User: What surface does this minibinder cover on its target, the cell division protein ZapA from Clostridia?

Target: MNKVTVTIQGANYIMVGEKTDKEILTIANYVNSEMDKLKESAPNLGSLQVSILTSLNLADLLFECSHENESLLKQIDELKEKLGQPNEEIQVRIAELENSLKTKAIEIANSNREIERLNAIISEQASKIDSLSNVTEGNKSQMEDYKAQVQSLQAQLSEMQERAITAEDLSSQWQNKSFNLQLAITDLENQLKTANNTDGIVPAE

Starting binder: SDAEKRERQNSAEIYRLIEKLIASMLNGDPEQAQQDLEDLQQQAEKIVDPQHSMQLAAVIFALAVAVNELIKEVEAAS

The predicted pose of the binder on its target:
């Protein structure tokens, strides 16, 4: 069993298995390269999205290559069965296989170019998403600050309302005292009038 | 041949396991994703073709990174 430590996107992984150190490092370097390409193309994608998209791209290539290999092996086996003599049929078949391989290589190259183009679009969109995410996070923080400020102002308003109520109560108390004193003055003035009138009725008698 | 039939069956199961793992990660279920990754790794050991084994190792490395990132995101959210 071979044990190799590899670094993938800043994290260390210990790989144990039958593959050689060189094979393991080649695989790790390839995966890192593909993730880096995607990160460059879409730098604002989260690490999870980068990993998933990279794995999907690699799996698609794996199954495409597997199908092509299986088809070519079948064609090779068929040619081996006919390899009893050189003949036109075998030469034509070999040429067809060579042309098919050339065509598939071109298709793979075109697909890789399209993947690169799409990764560039994804990178542009990821940059926009990251910018919006930063703005959104900043707005969220600012909203929390505003919420705290609103709460503080609400507390100040409540305190001021209490002070106003207290002042109104005090004002009402003084108004009531003033009114009661005025009533008392009026009552005393009426008592004085009654007392003077009673005195004025006293006969000279 | 029997070897070729077995290889096709192993490859089909690998495809199914990759799909299952991706679904687990998209559902945000790190325990299921980790189990699916282990199942995929066990199934991958049955691939005897050297080129398929190398290519599959690359896929599994990328998926392992994705599972680790999912774990980090779930822990950060809790």
């Amino acid at each position: 069993m071979n044990k190799v430590t590899v670094t993938i996107q800043g994290a260390n992984y210990i790989m144990v298995g039958e593959k050689t150190d060189k094979e393991i490092l080649t695989i790790a370097n390839y995966v890192n390269s593909e993730m880096d390409k995607l990160k460059e193309s879409a730098p604002n994608l989260g690490s999870l999205q980068v990993s998933i998209l990279t794995s999907l791209n690699l799996a698609d290539l794996l199954f495409e290559c597997s199908h092509e290999n299986e088809s070519l092996l079948k064609q090779i086996d068929e040619l081996k069965e006919k390899l009893g003599q050189p003949n036109e049929e075998i030469q034509v078949r070999i040429a067809e296989l060579e042309n098919s391989l050339k065509t598939k290589a071109i298709e793979i190259a075109n697909s890789n170019r399209e993947i690169e183009r799409l990764n560039a679009i994804i990178s542009e969109q990821a940059s926009k998403i990251d910018s919006l995410s930063n703005v959104t996070e900043g707005n969220k923080s600012q909203m929390e600050d505003y919420k705290a400020q609103v709460q503080s102002l609400q507390a100040q308003l409540s305190e001021m309302q209490e002070r106003a109520i207290t002042a109104e109560d005090l004002s009402s108390q003084w108004q009531n005292k003033s009114f009661n004193l005025q009533l008392a003055i009026t009552d005393l003035e009426n008592q004085l009038k009654t007392a003077n009138n009673t005195d004025g009725i006293v006969p000279a008698e | 041949s029997d070897a070729e039939k077995r290889e096709r069956q192993n490859s089909a199961e690998i495809y199914r396991l990759i799909e299952k793992l991706i679904a687990s990660m998209l559902n945000g279920d790190p325990e299921q994703a980790q189990q699916d990754l282990e199942d995929l790794q066990q199934q991958a050991e049955k691939i005897v073709d050297p080129q398929h084994s190398m290519q599959l190792a690359a896929v599994i490395f990328a998926l392992a990174v994705a599972v680790n990132e999912l774990i980090k995101e779930v822990e950060a959210a809790s």

Advisor: It covers a largely hydrophobic surface formed by the target's helical stretches from E23 to M35 and from S47 onward, together with strand residues I8, Y13 and M15. The 78-residue binder lays helix 3 along it, with helix 1 alongside. All structures and outcomes here reflect a computational model's picture of the interface, not laboratory measurements.

User: How does the first round go, with the binder mutation F61L?

Advisor: It ranks far better and becomes the working design. In the middle of helix 3, phenylalanine sits against the target's I8, M15, I27, A28 and V31. Leucine gives up I27, keeps the rest and adds V6 and Y13, while the backbone of binder A62 and L63 gains hydrogen bonds to target S55. The smaller side chain probably lets the helix settle more snugly.

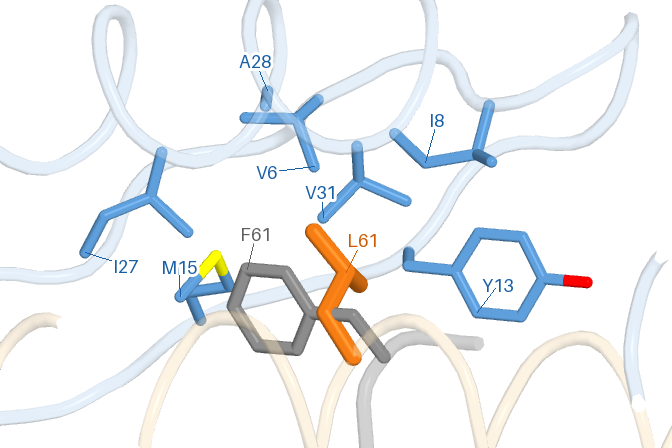
F61L, with the old side chain gray, the new one orange, and target V6, I8, Y13, M15, I27, A28 and V31 blue. These views use one predicted model apiece and draw its polar contacts as dashes; the text follows the consensus of the predictions, so the two can differ.

User: What about A57D, one helical turn earlier?

Advisor: Computed binding stays about the same, so alanine remains. Aspartate trades a contact with target I27 for packing and a salt bridge with K19, in a target loop. The charge pair may only offset the lost hydrophobic contact.

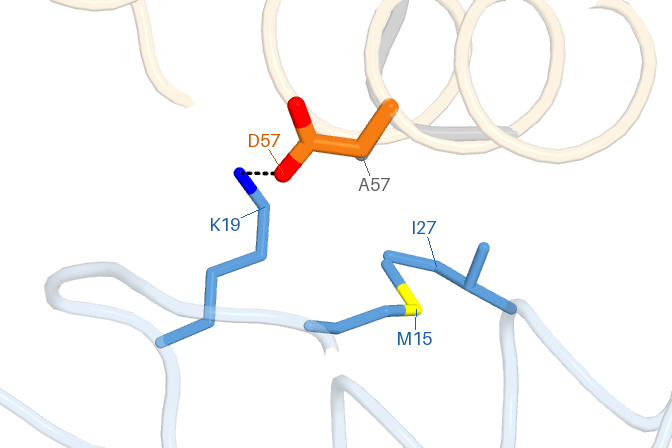
A57D beside target M15, K19 and I27.

User: And Q55D/V65I, both on helix 3?

Advisor: The pair ranks far worse and is dropped. Glutamine hydrogen-bonds to the backbone of target L58 and rests on L62, whereas the shorter, charged aspartate only grazes L62. Isoleucine keeps valine's target partners, I8, Y13 and M35. Elsewhere, binder L26 gains target I52, but binder A58 loses target Y30 and binder L61 loses target V6. That suggests a shifted helix, though either mutation could be responsible.

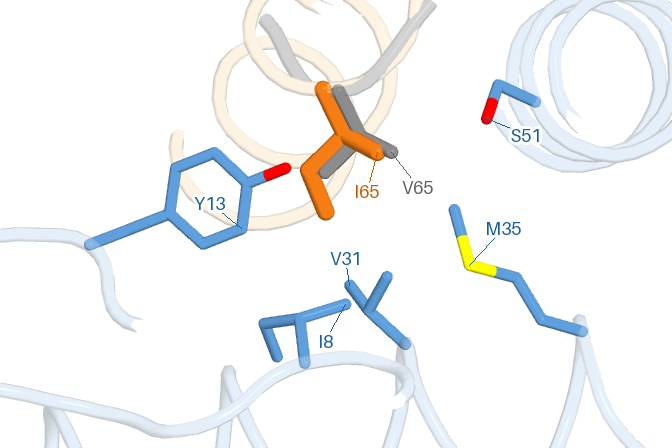
V65I among target I8, Y13, V31, M35 and S51.

User: What does S53Y/V59Y do?

Advisor: Computed binding goes down sharply, and neither is kept. In the working design, S53 hydrogen-bonds to target K19 and V59 nestles against target L58 and A59. The variant cannot be placed reliably, so its contacts are unknown. Tyrosine may be too bulky at one or both sites.

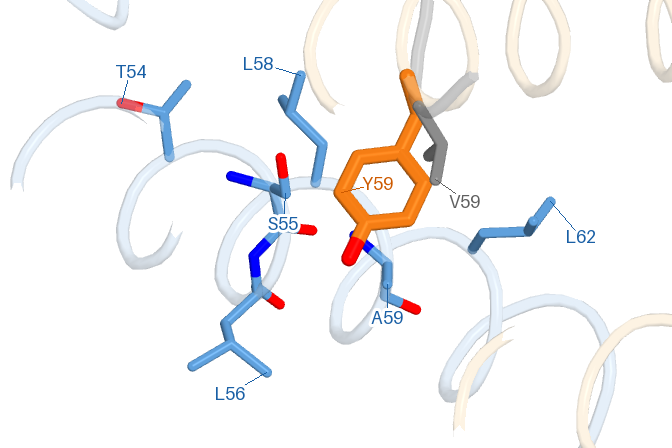
V59Y, overlaid on the earlier design's pose, with target T54, S55, L56, L58, A59 and L62.

User: How does L56F on the binder fare?

Advisor: It ranks worse, so leucine stays. Leucine only brushes target L62, while phenylalanine packs against it. The contacts do not explain the decline.

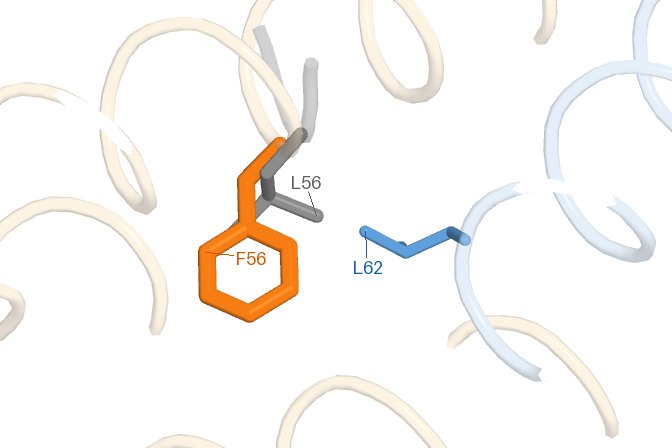
Binder L56F next to target L62.

User: What happens with Q55G?

Advisor: The ranking hardly moves, and the working design keeps glutamine. Glycine loses the hydrogen bond to target L58 and most of the contact with L62. Binder Y15 also loses a hydrogen bond to target S66, and binder A58 its contact with target Y30. These interactions appear dispensable, so losing glutamine's contacts is unlikely by itself to explain Q55D/V65I.

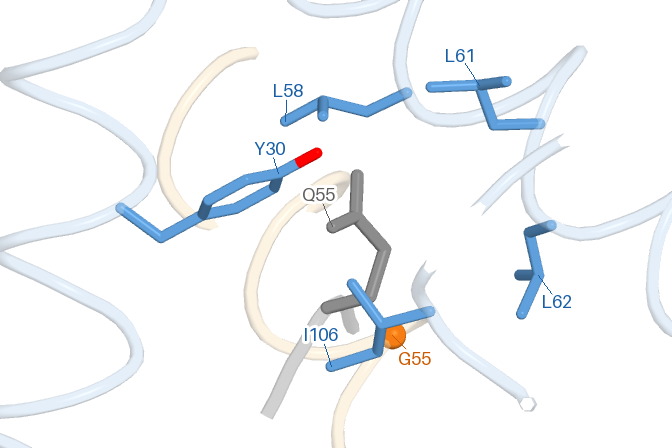
Q55G with target Y30, L58, L61, L62 and I106.

User: And H52S, near the start of helix 3?

Advisor: This too ranks about the same and is not adopted. Histidine lies against target L62, while serine finds no lasting partner, which suggests that histidine contributes little.

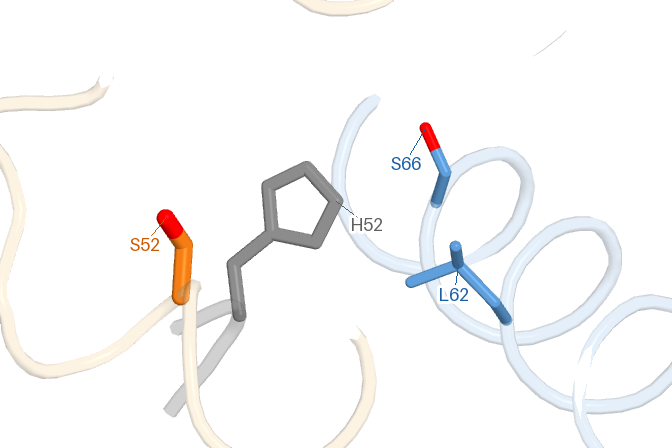
H52S near target L62 and S66.

User: What comes of A66L, farther along that helix?

Advisor: It ranks far worse and is discarded. Alanine's methyl group tucks against target S51 and I52, and with leucine no dependable pose emerges. There is probably too little room for a larger side chain.

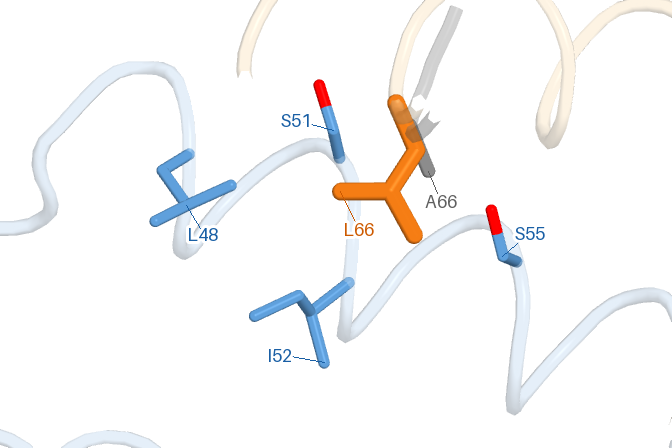
A66L with target L48, S51, I52 and S55.

User: And A66P at the same position?

Advisor: Computed binding again goes down steeply, so alanine stays. Its fit against target S51 and I52 gives way to an uncertain placement. Proline is compact, but it lacks a backbone amide hydrogen and may distort the helix where it closely approaches the target.

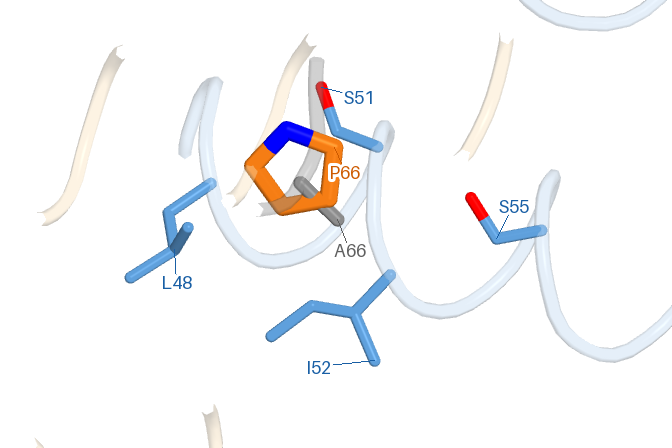
A66P with target L48, S51, I52 and S55.

User: How does the round with S11K/H52F turn out?

Advisor: It ranks better, and both mutations join the working design. On helix 1, S11 has no stable target contact, and lysine just reaches target S66. Phenylalanine keeps histidine's contact with target L62 and adds S66. The more hydrophobic ring plausibly covers this patch better than histidine or serine, but the credit cannot be divided between the mutations.

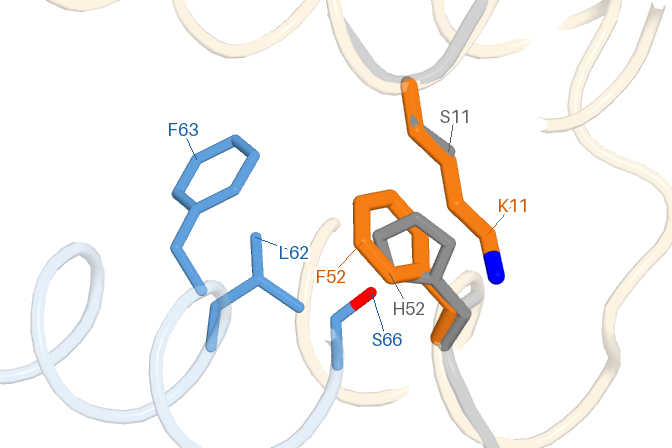
H52F and S11K, with the old binder overlaid on the new pose, near target L62, F63 and S66.

User: What about V65I/E73Q?

Advisor: Computed binding goes down, and the pair is set aside. Isoleucine still meets target I8, Y13 and M35, and glutamine, late in helix 3, meets target L48 as glutamate does. Binder L61 loses target V6, as it does with Q55D/V65I. Isoleucine's extra carbon may nudge the helix away from the strands, although neither round isolates it.

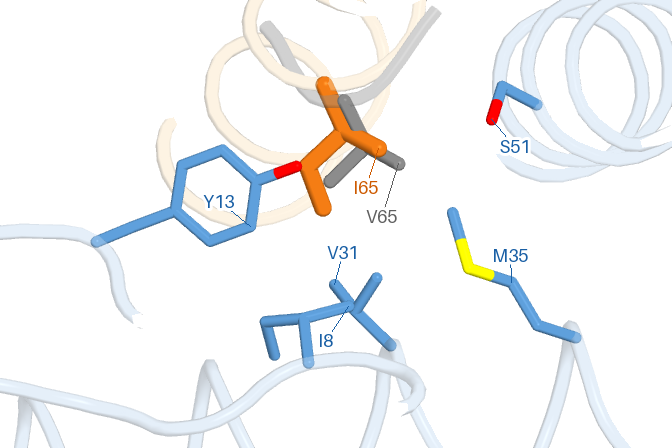
V65I surrounded by target I8, Y13, V31, M35 and S51.

User: Where does F52L/E69W land?

Advisor: It ranks far worse, leaving the working design unchanged. Leucine holds on to target L62 but loses S66, while tryptophan lies against target S47 and L48, just as glutamate does. The cost could come from the missing ring at binder position 52, the added bulk and lost charge at 69, or both.

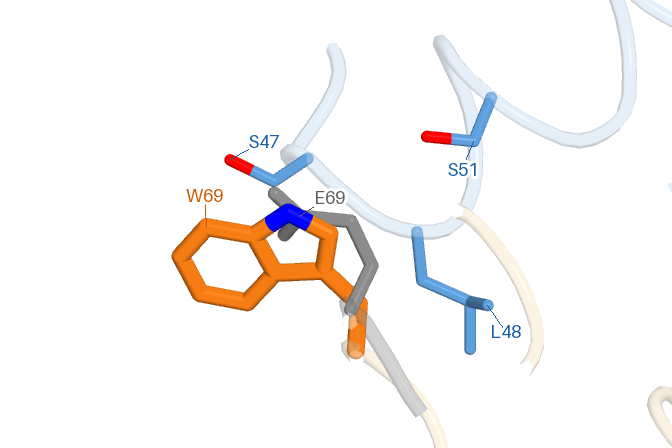
E69W beside target S47, L48 and S51.

User: And L26A/F52L?

Advisor: Computed binding goes down a long way, and neither carries forward. On helix 1, alanine loses L26's light touch on target I52. Leucine at binder position 52 again misses target S66, and binder L56 and V59 both lose target L62. Two poor rounds now cast suspicion on F52L, but each includes another mutation.

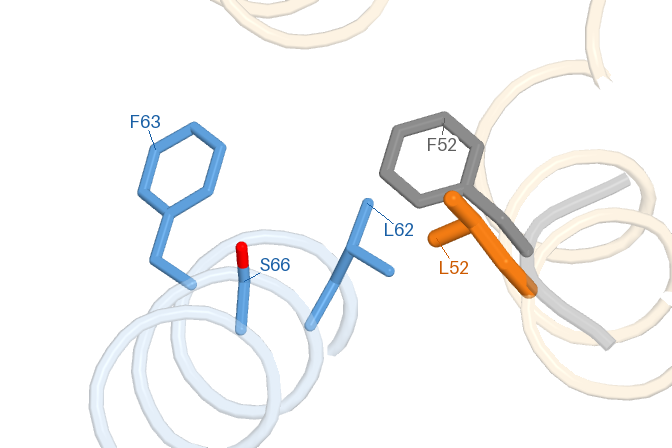
F52L with target L62, F63 and S66.

User: What does Y15K on helix 1 do?

Advisor: Computed binding goes up, and lysine enters the working design. Both side chains rest against target F63, so the contacts do not account for the gain. Lysine can lay its hydrocarbon stem along an aromatic ring, and its flexibility or positive charge may help.

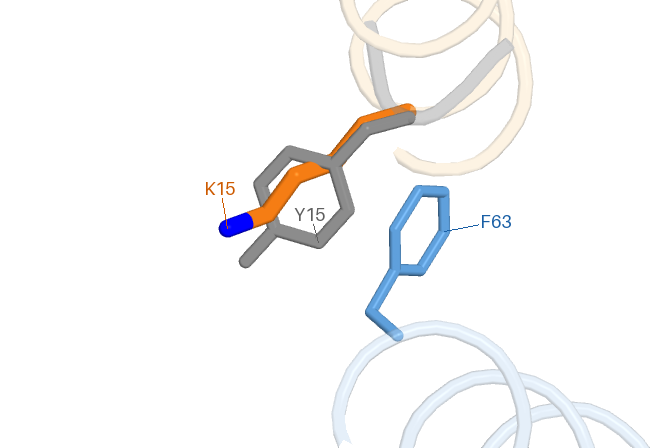
Y15K next to target F63.

User: Back on helix 3, how does A66Q fare?

Advisor: It ranks far worse and is not kept. Alanine's contacts with target S51 and I52 again give way to an unreliable pose. With leucine, proline and glutamine all faring badly, the site seems to need a small residue that suits a helix.

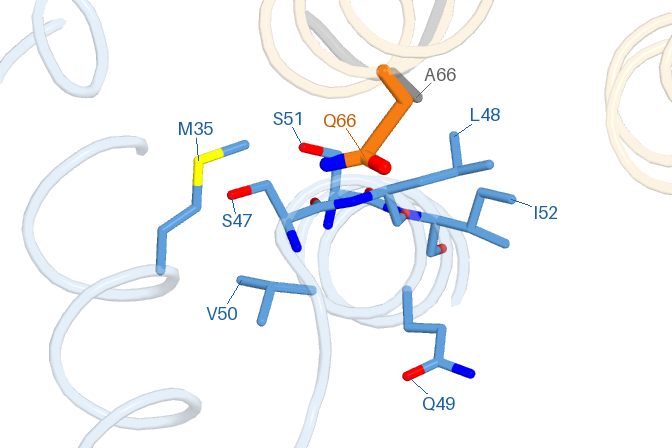
A66Q, overlaid on the earlier design's pose, with target M35 and S47 through I52.

User: And K15R on helix 1?

Advisor: It ranks about level, so the working design keeps lysine. Arginine preserves the contact with target F63, consistent with either long, positively charged side chain suiting this spot.

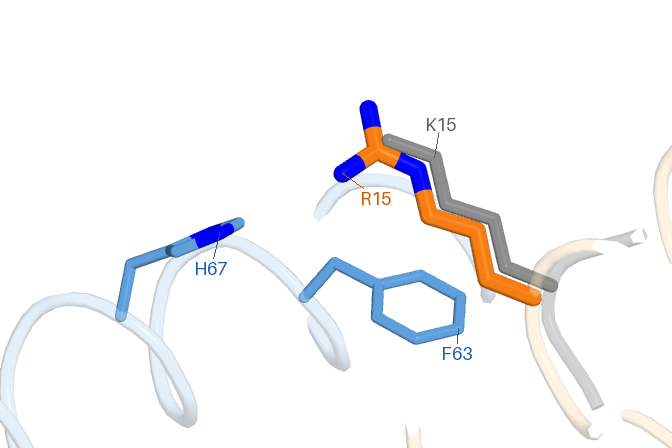
K15R near target F63 and H67.

User: Which design is best overall?

Advisor: The one carrying S11K/Y15K/H52F/F61L ranks far better than the start and has a confidently predicted interface.

Its sequence: SDAEKRERQNKAEIKRLIEKLIASMLNGDPEQAQQDLEDLQQQAEKIVDPQFSMQLAAVILALAVAVNELIKEVEAAS

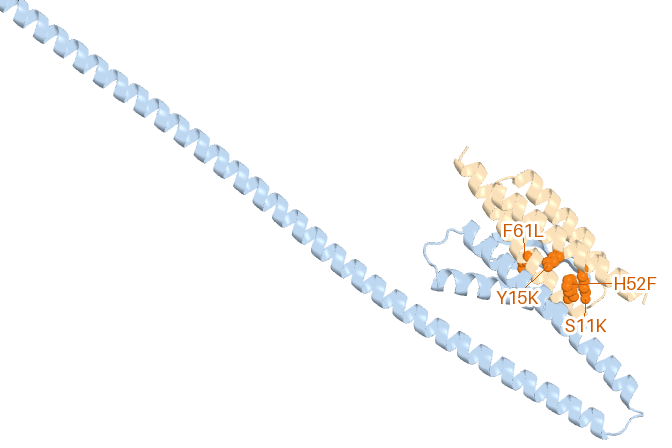
The whole final complex, with the target pale blue, the binder pale orange and side chains that differ from the start as orange spheres.

User: What does this target want from a binder?

Advisor: The predictions favor a closely fitting helix 3 with modestly sized hydrophobic side chains. Leucine at binder position 61 suits the pocket of target V6, I8, Y13, M15, A28 and V31. Around it, binder V59 meets target L58, A59 and L62, binder V65 meets target I8, Y13 and M35, and the backbone of binder A62 and L63 hydrogen-bonds to target S55. Binder position 66 favors alanine against target S51 and I52.

Toward target L62, F63 and S66, the predictions favor lysine or arginine at binder position 15 and probably phenylalanine at 52, while 55 and 57 tolerate some change. They disfavor phenylalanine at binder positions 56 and 61, and larger residues or proline at 66. Q55D, V65I, S53Y, V59Y, F52L, E69W, E73Q and L26A also warrant caution, though the evidence against them comes only from paired mutations.